# A minibinder against the PAI 1 regulatory protein

The binder covers two neighbouring surfaces of protease synthase and sporulation negative regulatory protein PAI 1, from Ignavibacteriota. An aromatic-rich region of strands and helices receives its N-terminal tail, while hydrophobic loops bordered by charged residues meet its first and third helices. All structures and outcomes here are computed predictions, untested by experiment.

Target sequence: MKLLTEINIREWTKSDFPIVKNILLTTWKDAYSFIPLNDIEKYFNDFYSDIRLIEMFNDPFSKGLLAEVDSVPVGWMKLFDNIIEKKLYVSSLYVLPGYQGYGIGKKLLNYAYSTAKEKHYNKVWLGVMKQNVKSLEWYIKLGFVFIKEEPFQMGATTVSHLIGYKNIS

Starting minibinder, 72 residues: MVFFFFYYGNLGYSDYFEEAMYRLAELLANSPKYKDIDAEDFLKWLREQRKKLSPREFYNLLYDLFQILESN

Computed backbone of the complex, before any changes:
Amino acid sequence: MKLLTEINIREWTKSDFPIVKNILLTTWKDAYSFIPLNDIEKYFNDFYSDIRLIEMFNDPFSKGLLAEVDSVPVGWMKLFDNIIEKKLYVSSLYVLPGYQGYGIGKKLLNYAYSTAKEKHYNKVWLGVMKQNVKSLEWYIKLGFVFIKEEPFQMGATTVSHLIGYKNIS
Amino acid sequence: MVFFFFYYGNLGYSDYFEEAMYRLAELLANSPKYKDIDAEDFLKWLREQRKKLSPREFYNLLYDLFQILESN
């Protein structure tokens, strides 16, 4: 067991692309067992190739963040600033299974709340798959309310996706 | 934990810049406070700024303009 002595949050760099891919794919395989693996892998390969990550990195509306434990990245968050609707989205939030339960996800969300506050937004928005009951219950405990249900396509699989927000003021 | 598909999908941020500029021009055209500024001249000025500024700098300009035009 590694001692968790320090959690640090920083912006990603291009050298982090392999680490981000690993966090995403590892957590998706663990969390999305209700989706066939080949659909998970197809979606990952289509939307998280190096070319797509470069586009995401250069996207001024997006911000990628890593949570590090003793300088080892174990968590990933992406923020999307919809300046037209004045909505800050947590568009991606994942922590490696071995590092869950230590407050890393909550620390990442606190970063998102501070970002929304700095931008004079009143809410932080996100989506969660309805079948991901563990995460849904976690968000509800943290004060998120879910107001919309819409389909989401991952490869050949369609899942139900809940959209919600937390008031931050 | 959280999964959210890219807001503008496969189009990239350039199309989102276009949408934001047109939305700003619309807000200006409907603004009693800025009625003496022509919305088409404003849009032309935005396009010139887009050519001059980095994507990050242009994002910051658009953000500031939304704050100004939607501020109450």
């Amino acid at each position: 067991m590694k001692l968790l002595t320090e959690i640090n949050i920083r912006e990603w760099t291009k050298s982090d692309f392999p680490i981000v891919k690993n966090i995403l794919l590892t957590t998706w395989k663990d969390a999305y067992s209700f989706i066939p693996l080949n659909d998970i892998e197809k979606y990952f390969n289509d939307f998280y190739s190096d070319i797509r990550l470069i586009e995401m990195f250069n996207d001024p509306f997006s911000k990628g963040l890593l949570a590090e434990v003793d300088s080892v990245p174990v968590g990933w968050m992406k923020l999307f600033d919809n300046i037209i609707e004045k909505k800050l989205y947590v568009s991606s939030l994942y922590v490696l299974p071995g590092y869950q339960g230590y407050g890393i996800g909550k620390k990442l969300l606190n970063y998102a709340y501070s970002t929304a506050k700095e931008k004079h937004y009143n809410k932080v928005w996100l989506g969660v798959m309805k079948q991901n009951v563990k995460s849904l219950e976690w968000y509800i405990k943290l004060g998120f309310v879910f107001i919309k249900e819409e389909p989401f396509q991952m490869g050949a699989t369609t899942v139900s996706h809940l959209i919600g927000y937390k008031n931050i003021s | 934990m959280v999964f959210f598909f890219f807001y503008y999908g496969n189009l990239g941020y350039s199309d989102y810049f276009e949408e934001a500029m047109y939305r700003l021009a619309e807000l200006l055209a409907n603004s009693p406070k800025y009625k003496d500024i022509d919305a088409e001249d404003f849009l032309k000025w935005l396009r010139e700024q887009r050519k001059k500024l980095s994507p990050r700098e242009f994002y910051n300009l658009l953000y500031d303009l939304f704050q100004i035009l939607e501020s109450n």

Each step makes three substitutions in the template, meaning the best design so far. Substituted residues always belong to the binder, and the partners they touch belong to the target.

## The tail and the helical face

Step 1 changes Phe6 to Val, Glu19 to Phe and Phe66 to Leu. In the tail, Phe6 only grazes target Phe47; Glu19 in helix 1 rests on Ile84, and Phe66 in helix 3 covers Ile83 and Ile84. Predicted binding is essentially unchanged, so the template stays. Val6 has no lasting partner, Phe19 brushes Ile84 and Leu66 keeps only Ile83, suggesting that neither original ring is essential.

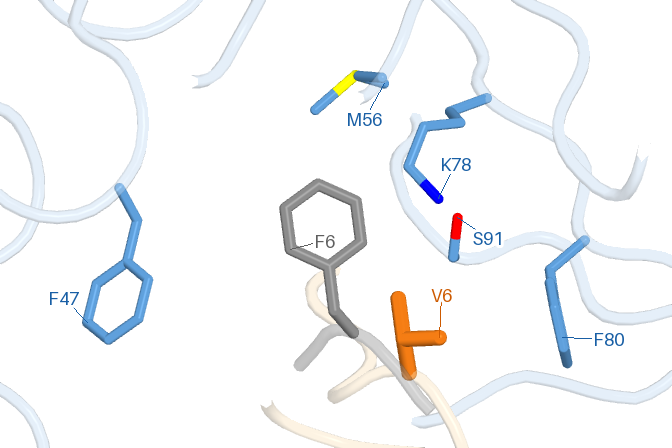
Phe6 to Val, with the old side chain gray, the new one orange and target residues, including Phe47 and Phe80, blue. Here and below, any dashes link polar atoms that lie close in one sampled model; the text goes by what most predictions agree on, which may be fewer bonds.

Step 2 makes Phe4 to Met, Tyr59 to Arg and Phe66 to Ala. Phe4 lies against target Tyr89, Ser91 and Ile163, pairing backbones with Ser91. Tyr59, on the same helix as Phe66, contacts target Pro60, Phe61 and Asp81 and hydrogen-bonds to Asp81 and Lys119. The variant is expected to be a much weaker binder and cannot be placed reliably. Removing rings from tail and helix together may loosen both attachments.

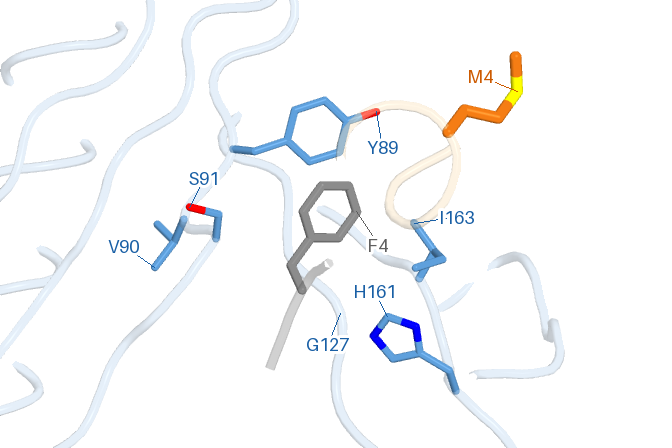
Phe4 to Met, laid onto the template's pose near target Tyr89, Ser91 and Ile163.

Step 3 brings Phe5 to Leu, Tyr16 to Leu and Pro55 to Met. Phe5 touches target Phe152 and Pro55 meets Pro60, while Tyr16 sits among Phe61, Phe80 and Ile84 and hydrogen-bonds to Asn82. This is predicted to impair binding. Leu5 moves to Ser91, Leu16 loses Asn82 and Met55 only skims Asn58 and Pro60. Looser packing around the target loops is a plausible cause.

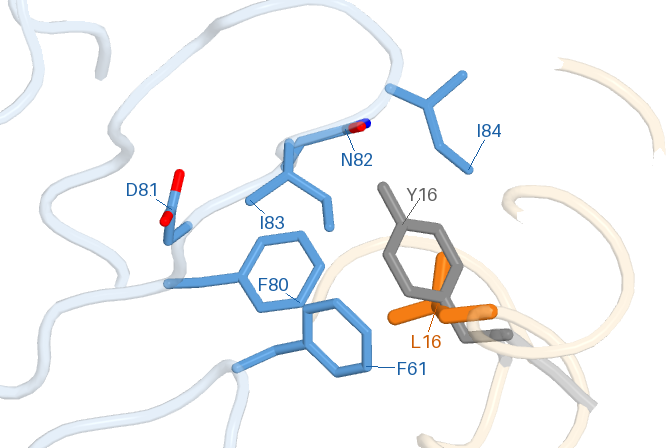
Tyr16 to Leu beside target Phe61, Phe80, Asn82 and Ile84.

Step 4 stays in the tail, with Phe4 to Tyr, Phe5 to Lys and Phe6 to Lys. These rings lie by target Tyr89, Phe152 and Phe47, respectively. The set is expected neither to help nor to hurt. Tyr4 takes over Phe152 and the lysines find no stable partners, so the tail may compensate by rearranging.

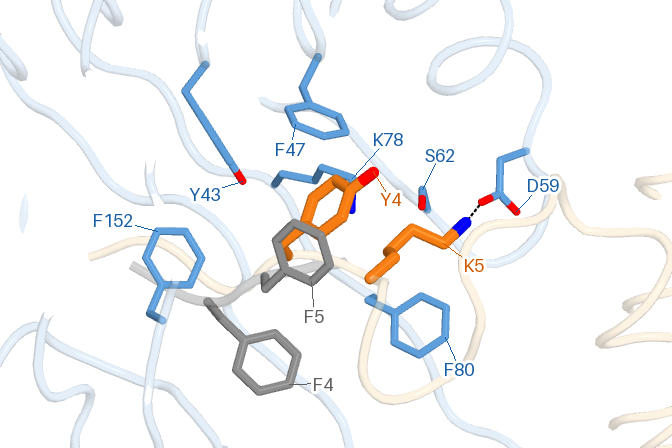
Phe4 to Tyr and Phe5 to Lys, with the old binder overlaid on the new pose, near target Phe47 and Phe152.

In step 5 the substitutions are Val2 to Ile, Tyr16 to Gln and Tyr63 to Phe. Val2 pairs backbones with target Leu93 and contacts Leu126 and Tyr139; Tyr16 bonds to Asn82, and Tyr63 to the Lys119 backbone. Binding is predicted to stay about level. The Ile2 backbone bonds to Ser135, Gln16 retains Phe61 and Phe80, and Phe63 still leans on Lys119 and Tyr121. Both tyrosine hydrogen bonds therefore look dispensable.

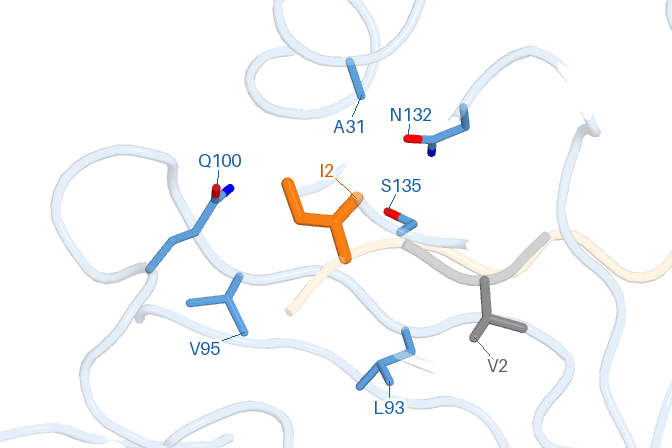
Val2 to Ile, with the old binder overlaid on the new pose, near target Leu93 and Ser135.

Step 6 combines Phe6 to Tyr, Glu19 to Tyr and Tyr59 to Trp. Phe6 and Glu19 lie by target Phe47 and Ile84, while Tyr59 links Asp81 and Lys119. The combination is expected to hurt badly, and no dependable complex emerges. Tryptophan is bulkier and lacks the phenolic hydroxyl, so it may fit this site poorly.

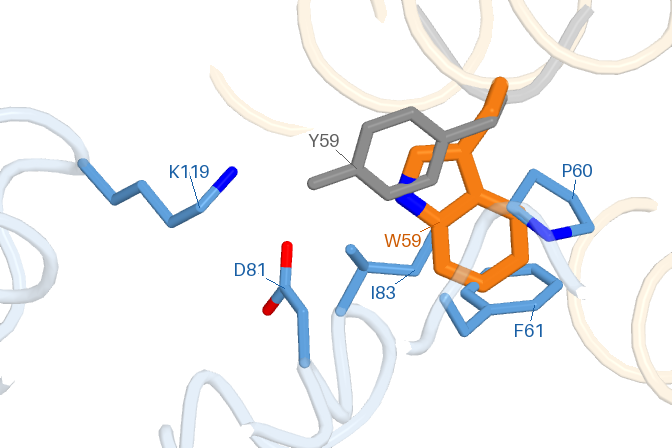
Tyr59 to Trp, laid onto the template's pose near target Pro60, Asp81 and Lys119.

Step 7 takes Val2 to Tyr, Tyr8 to Phe and Glu19 to Tyr. Val2 sits on target Leu93, Tyr8 brushes Phe80 and Glu19 touches Ile84. Little change in binding is predicted. Tyr2 contacts Tyr94, Phe8 settles on Phe80 and Tyr19 hardly reaches Ile84. Since Tyr19 is tolerated here, it probably does not explain step 6.

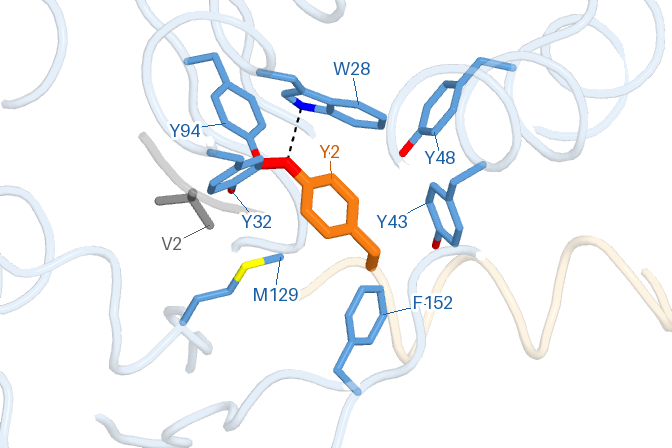
Val2 to Tyr, with the old binder overlaid on the new pose, near target Trp28 and Tyr94.

## The Pro60 loop and the aromatic pocket

Step 8 introduces Tyr7 to Phe, Tyr13 to Phe and Tyr59 to His. Tyr7 contacts target Phe80 and bonds to Asn82, Tyr13 spans Asn58 through Phe61, and Tyr59 bonds to Asp81 and Lys119. A far weaker binder is expected. Phe7 moves to Phe47, Phe13 loses Asn58, and His59 keeps the Asp81 bond but misses Lys119. The lost hydroxyls may account for this, though their contributions cannot be separated.

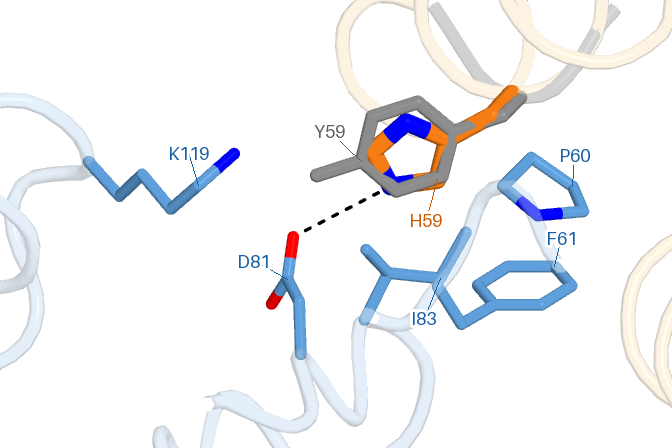
Tyr59 to His among target Pro60, Phe61, Asp81 and Lys119.

Step 9 changes Val2 to Ile, Phe3 to Glu and Pro55 to Trp. Val2 and Pro55 touch target Leu93 and Pro60, while Phe3 fills a pocket of Trp28, Tyr43, Met129, Phe152 and Met154. This is predicted to impair binding severely, leaving the binder's placement uncertain. Ile2 is tolerated in step 5, so suspicion falls on a carboxylate in hydrophobic surroundings, or on the bulk of Trp55.

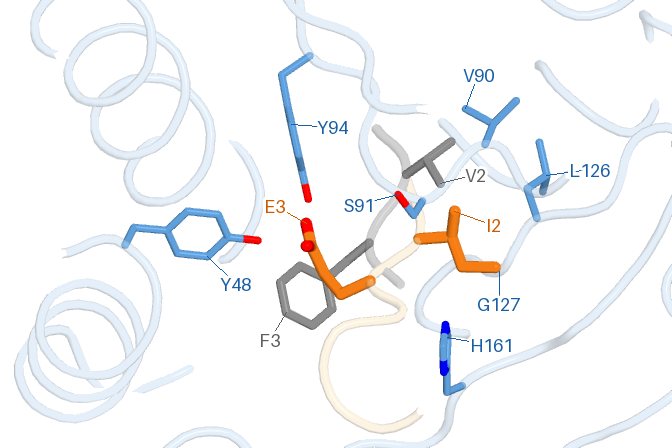
Phe3 to Glu and Val2 to Ile, laid onto the template's pose near target Tyr94, Leu126 and His161.

Step 10 makes Val2 to Trp, Tyr13 to Asn and Arg56 to Asn. Val2 pairs with target Leu93, Tyr13 covers the Pro60 loop, and Arg56 bonds to the Pro60 backbone. These substitutions are expected to hurt. The binder shifts, Trp2 meets Trp138, Asn13 loses its hold and Asn56 only grazes Pro60. The shorter side chains probably leave that loop poorly covered.

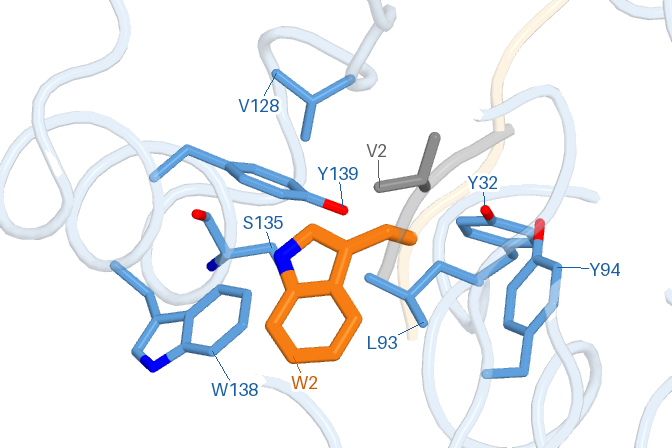
Val2 to Trp near target Leu93, Trp138 and Tyr139.

Step 11 tries Phe4 to Trp, Tyr16 to Lys and Tyr59 to Asp, replacing residues bonded to target Ser91, Asn82 and Asp81, respectively. The result is expected to be a much weaker binder, with no trustworthy docking. Asp59 would put negative charge beside target Asp81 while giving up the ring, a likely part of the cost.

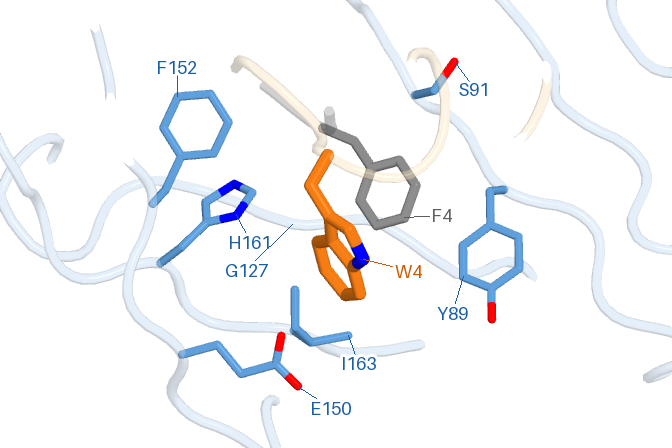
Phe4 to Trp with target Tyr89, Ser91, Phe152 and Ile163.

Step 12 consists of Phe3 to Met, Glu19 to Val and Pro55 to Ile. The old residues contact the target's aromatic pocket, Ile84 and Pro60. The set is predicted to impair binding. Yet Met3 occupies much the same pocket and the other two keep their partners, although binder Glu70 loses its salt bridge to target Lys86. The contacts offer no clear explanation.

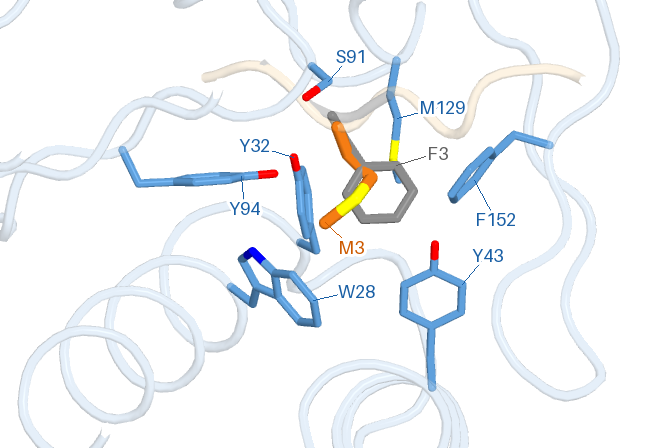
Phe3 to Met among target Trp28, Tyr32, Met129 and Phe152.

Step 13 takes Phe3 to Ile, Tyr8 to Leu and Tyr59 to Arg. Phe3 fills the pocket, Tyr8 skims target Phe80 and Tyr59 bridges Asp81 and Lys119. This is expected to hurt greatly, and the complex is too uncertain to inspect. Arginine might seem a match for target Asp81, but it lacks the ring and may be repelled by Lys119; losing binder Phe3 could add to the damage.

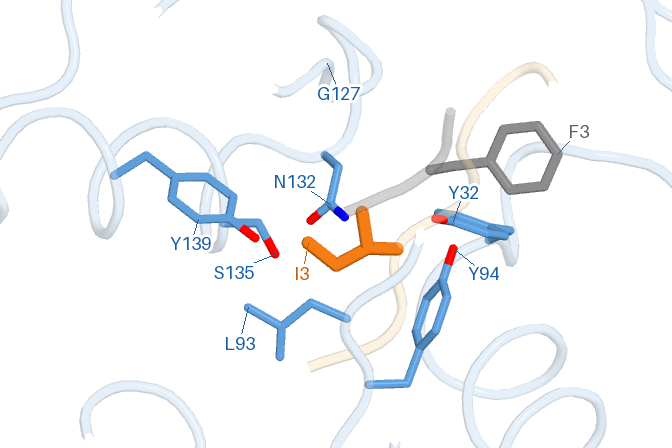
Phe3 to Ile, laid onto the template's pose near target Leu93, Tyr94 and Tyr139.

## The polar rim and the strand beside the tail

Step 14 brings Met1 to Ser, Tyr16 to Arg and Glu70 to Thr. Met1 lies against target Leu93, Val95 and Trp138, Tyr16 rests on Phe61 and Phe80, and Glu70 pairs with Lys86. This is predicted to improve binding, and the variant becomes the template. Ser1 makes only glancing contacts, and Thr70 hydrogen-bonds to Lys86. Arg16 keeps both phenylalanines and adds a salt bridge to Asp59. That may be the gain, since arginine can lie along rings while delivering a charge, although lysine here appears in the unfavorable step 11.

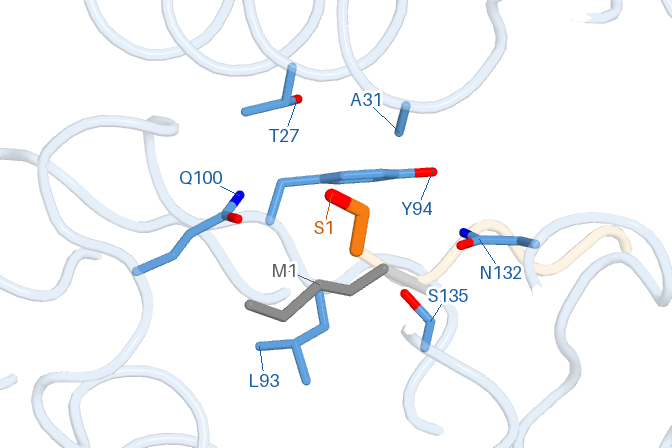
Met1 to Ser near target Leu93, Tyr94, Gln100 and Ser135.

Step 15 changes Phe4 to Val, Pro55 to Phe and Tyr59 to Arg. Phe4 contacts target Tyr89, Ser91 and Ile163, Pro55 meets Pro60, and Tyr59 now reaches Ile83 besides its earlier partners. A much weaker binder is expected, with no reliable placement. Arg59 is shared with steps 2 and 13, making it the leading suspect.

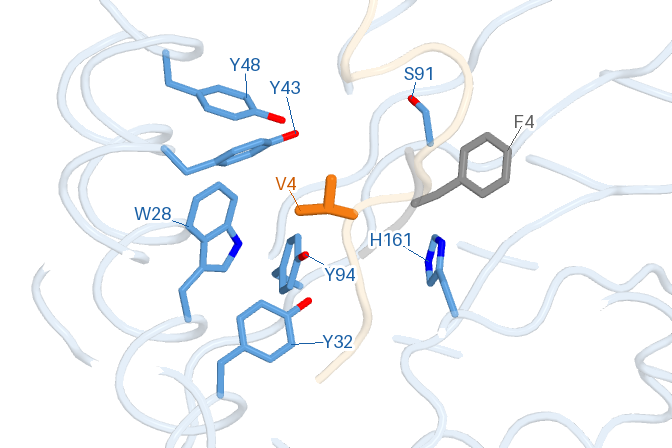
Phe4 to Val with target Trp28, Tyr43, Ser91 and Tyr94.

Step 16 makes Ser1 to Arg, Phe5 to Ala and Gly9 to Glu. Ser1 touches the target lightly, Phe5 rests on Phe152 and Gly9 has no regular partner. The set is expected to help and is carried forward. In a shifted pose, Arg1 has no settled contact and Ala5 meets Tyr89. Glu9 lies on Phe80, forms a salt bridge with Lys78 and hydrogen-bonds to Ser91, plausibly giving the tail a new anchor.

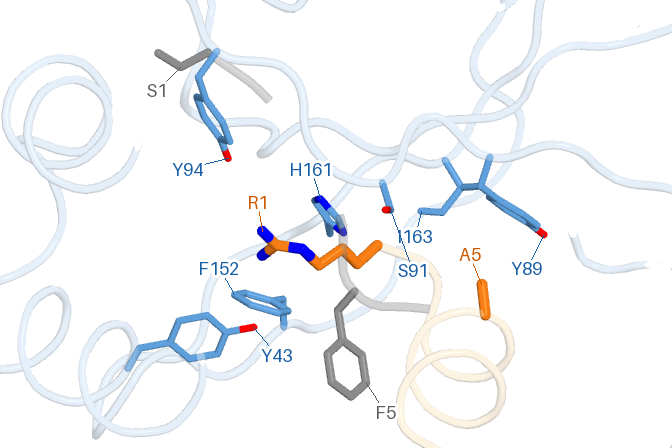
Ser1 to Arg and Phe5 to Ala, with the old binder overlaid on the new pose, near target Tyr89 and Phe152.

Step 17 introduces Phe3 to Arg, Glu9 to Trp and Ala20 to Met. In this template the Phe3 backbone bonds to target Glu150, Glu9 holds Lys78 and Ser91, and Ala20 touches Ile84. The change is predicted to impair binding sharply, and no credible arrangement is found. Losing the Glu9 salt bridge is a reasonable explanation, though either other substitution could contribute.

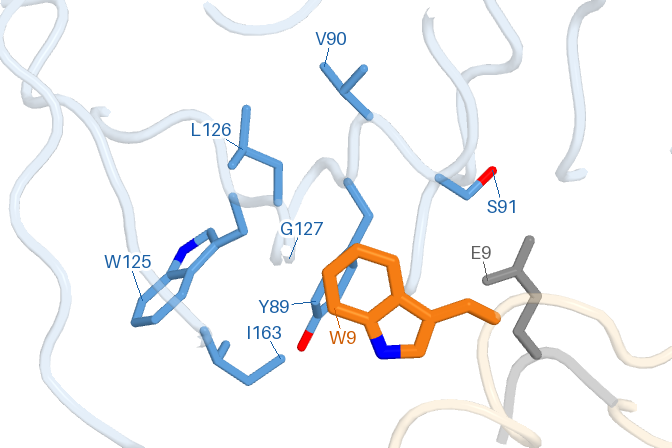
Glu9 to Trp with target Tyr89, Ser91, Trp125 and Ile163.

Step 18 combines Phe6 to Glu, Arg23 to Tyr and Phe66 to Val. Phe6 now rests on target Phe152, Arg23 on Ile84, and Phe66 on Ile83 and Ile84. The variant is expected to be a stronger binder and becomes the template. The pose moves again: Glu6 hydrogen-bonds to Tyr48, Tyr23 covers Ile84 and Val66 keeps Ile83. The new bond and a ring against isoleucine may help, but other contacts disappear, so the cause is uncertain.

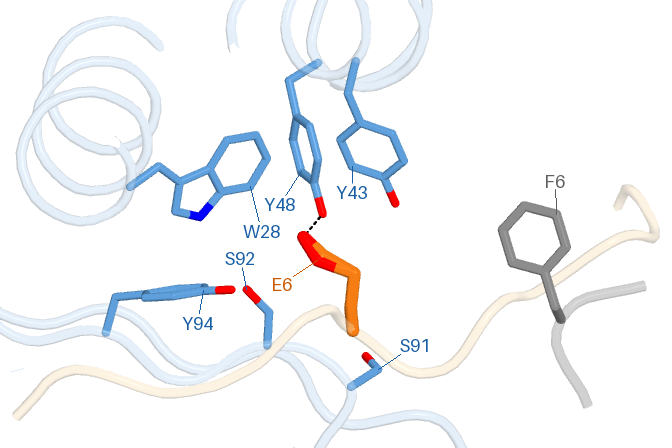
Phe6 to Glu, with the old binder overlaid on the new pose, near target Tyr43, Tyr48 and Ser91.

## The whole interface

The best design overall comes from step 18: RVFFAEYYENLGYSDRFEEAMYYLAELLANSPKYKDIDAEDFLKWLREQRKKLSPREFYNLLYDLVQILTSN

It carries Arg1, Ala5, Glu6, Glu9, Arg16, Tyr23, Val66 and Thr70. It is expected to be a far stronger binder than the starting design, and its interface is modelled with confidence.

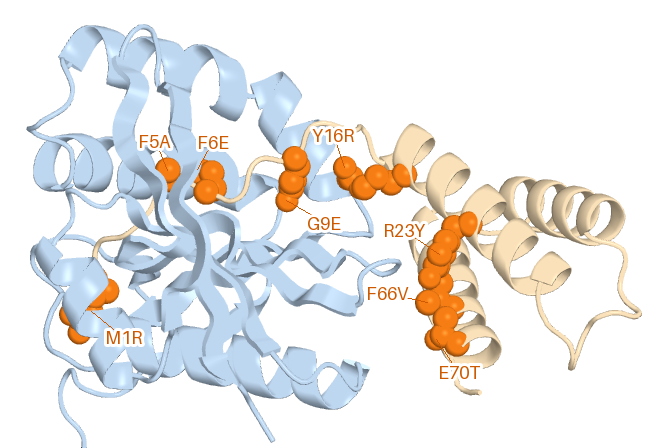
The final complex, with the target pale blue, the binder pale orange and side chains that differ from the start as orange spheres.

No substitution is tested alone, so the lessons are inferences. On the helices, the predictions favor tyrosine at binder position 59, with its ring against target Pro60 and Phe61 and its hydroxyl near Asp81 and Lys119. Every variant with Arg, Trp, His or Asp there is predicted to bind far more weakly. Binder Tyr13, Pro55 and Arg56 cover the same loop, and their replacements appear only in unfavorable steps. Target Ile83 and Ile84 suit hydrophobic or aromatic partners such as Val66 and Tyr23.

In the tail, the predictions favor keeping Phe3, although its partners change with the pose and end as target Leu93 and Leu126. Binder positions 1, 2, 5 and 6 are more permissive. Around these nonpolar contacts, the favored side chains have specific polar partners on the target: Arg16 with Asp59, Glu9 with Lys78 despite the like charge of nearby Asp59, Glu6 with Tyr48, and Thr70 with Lys86. The predictions argue against placing a charge at binder position 3, adding bulk at 55 or replacing Tyr59.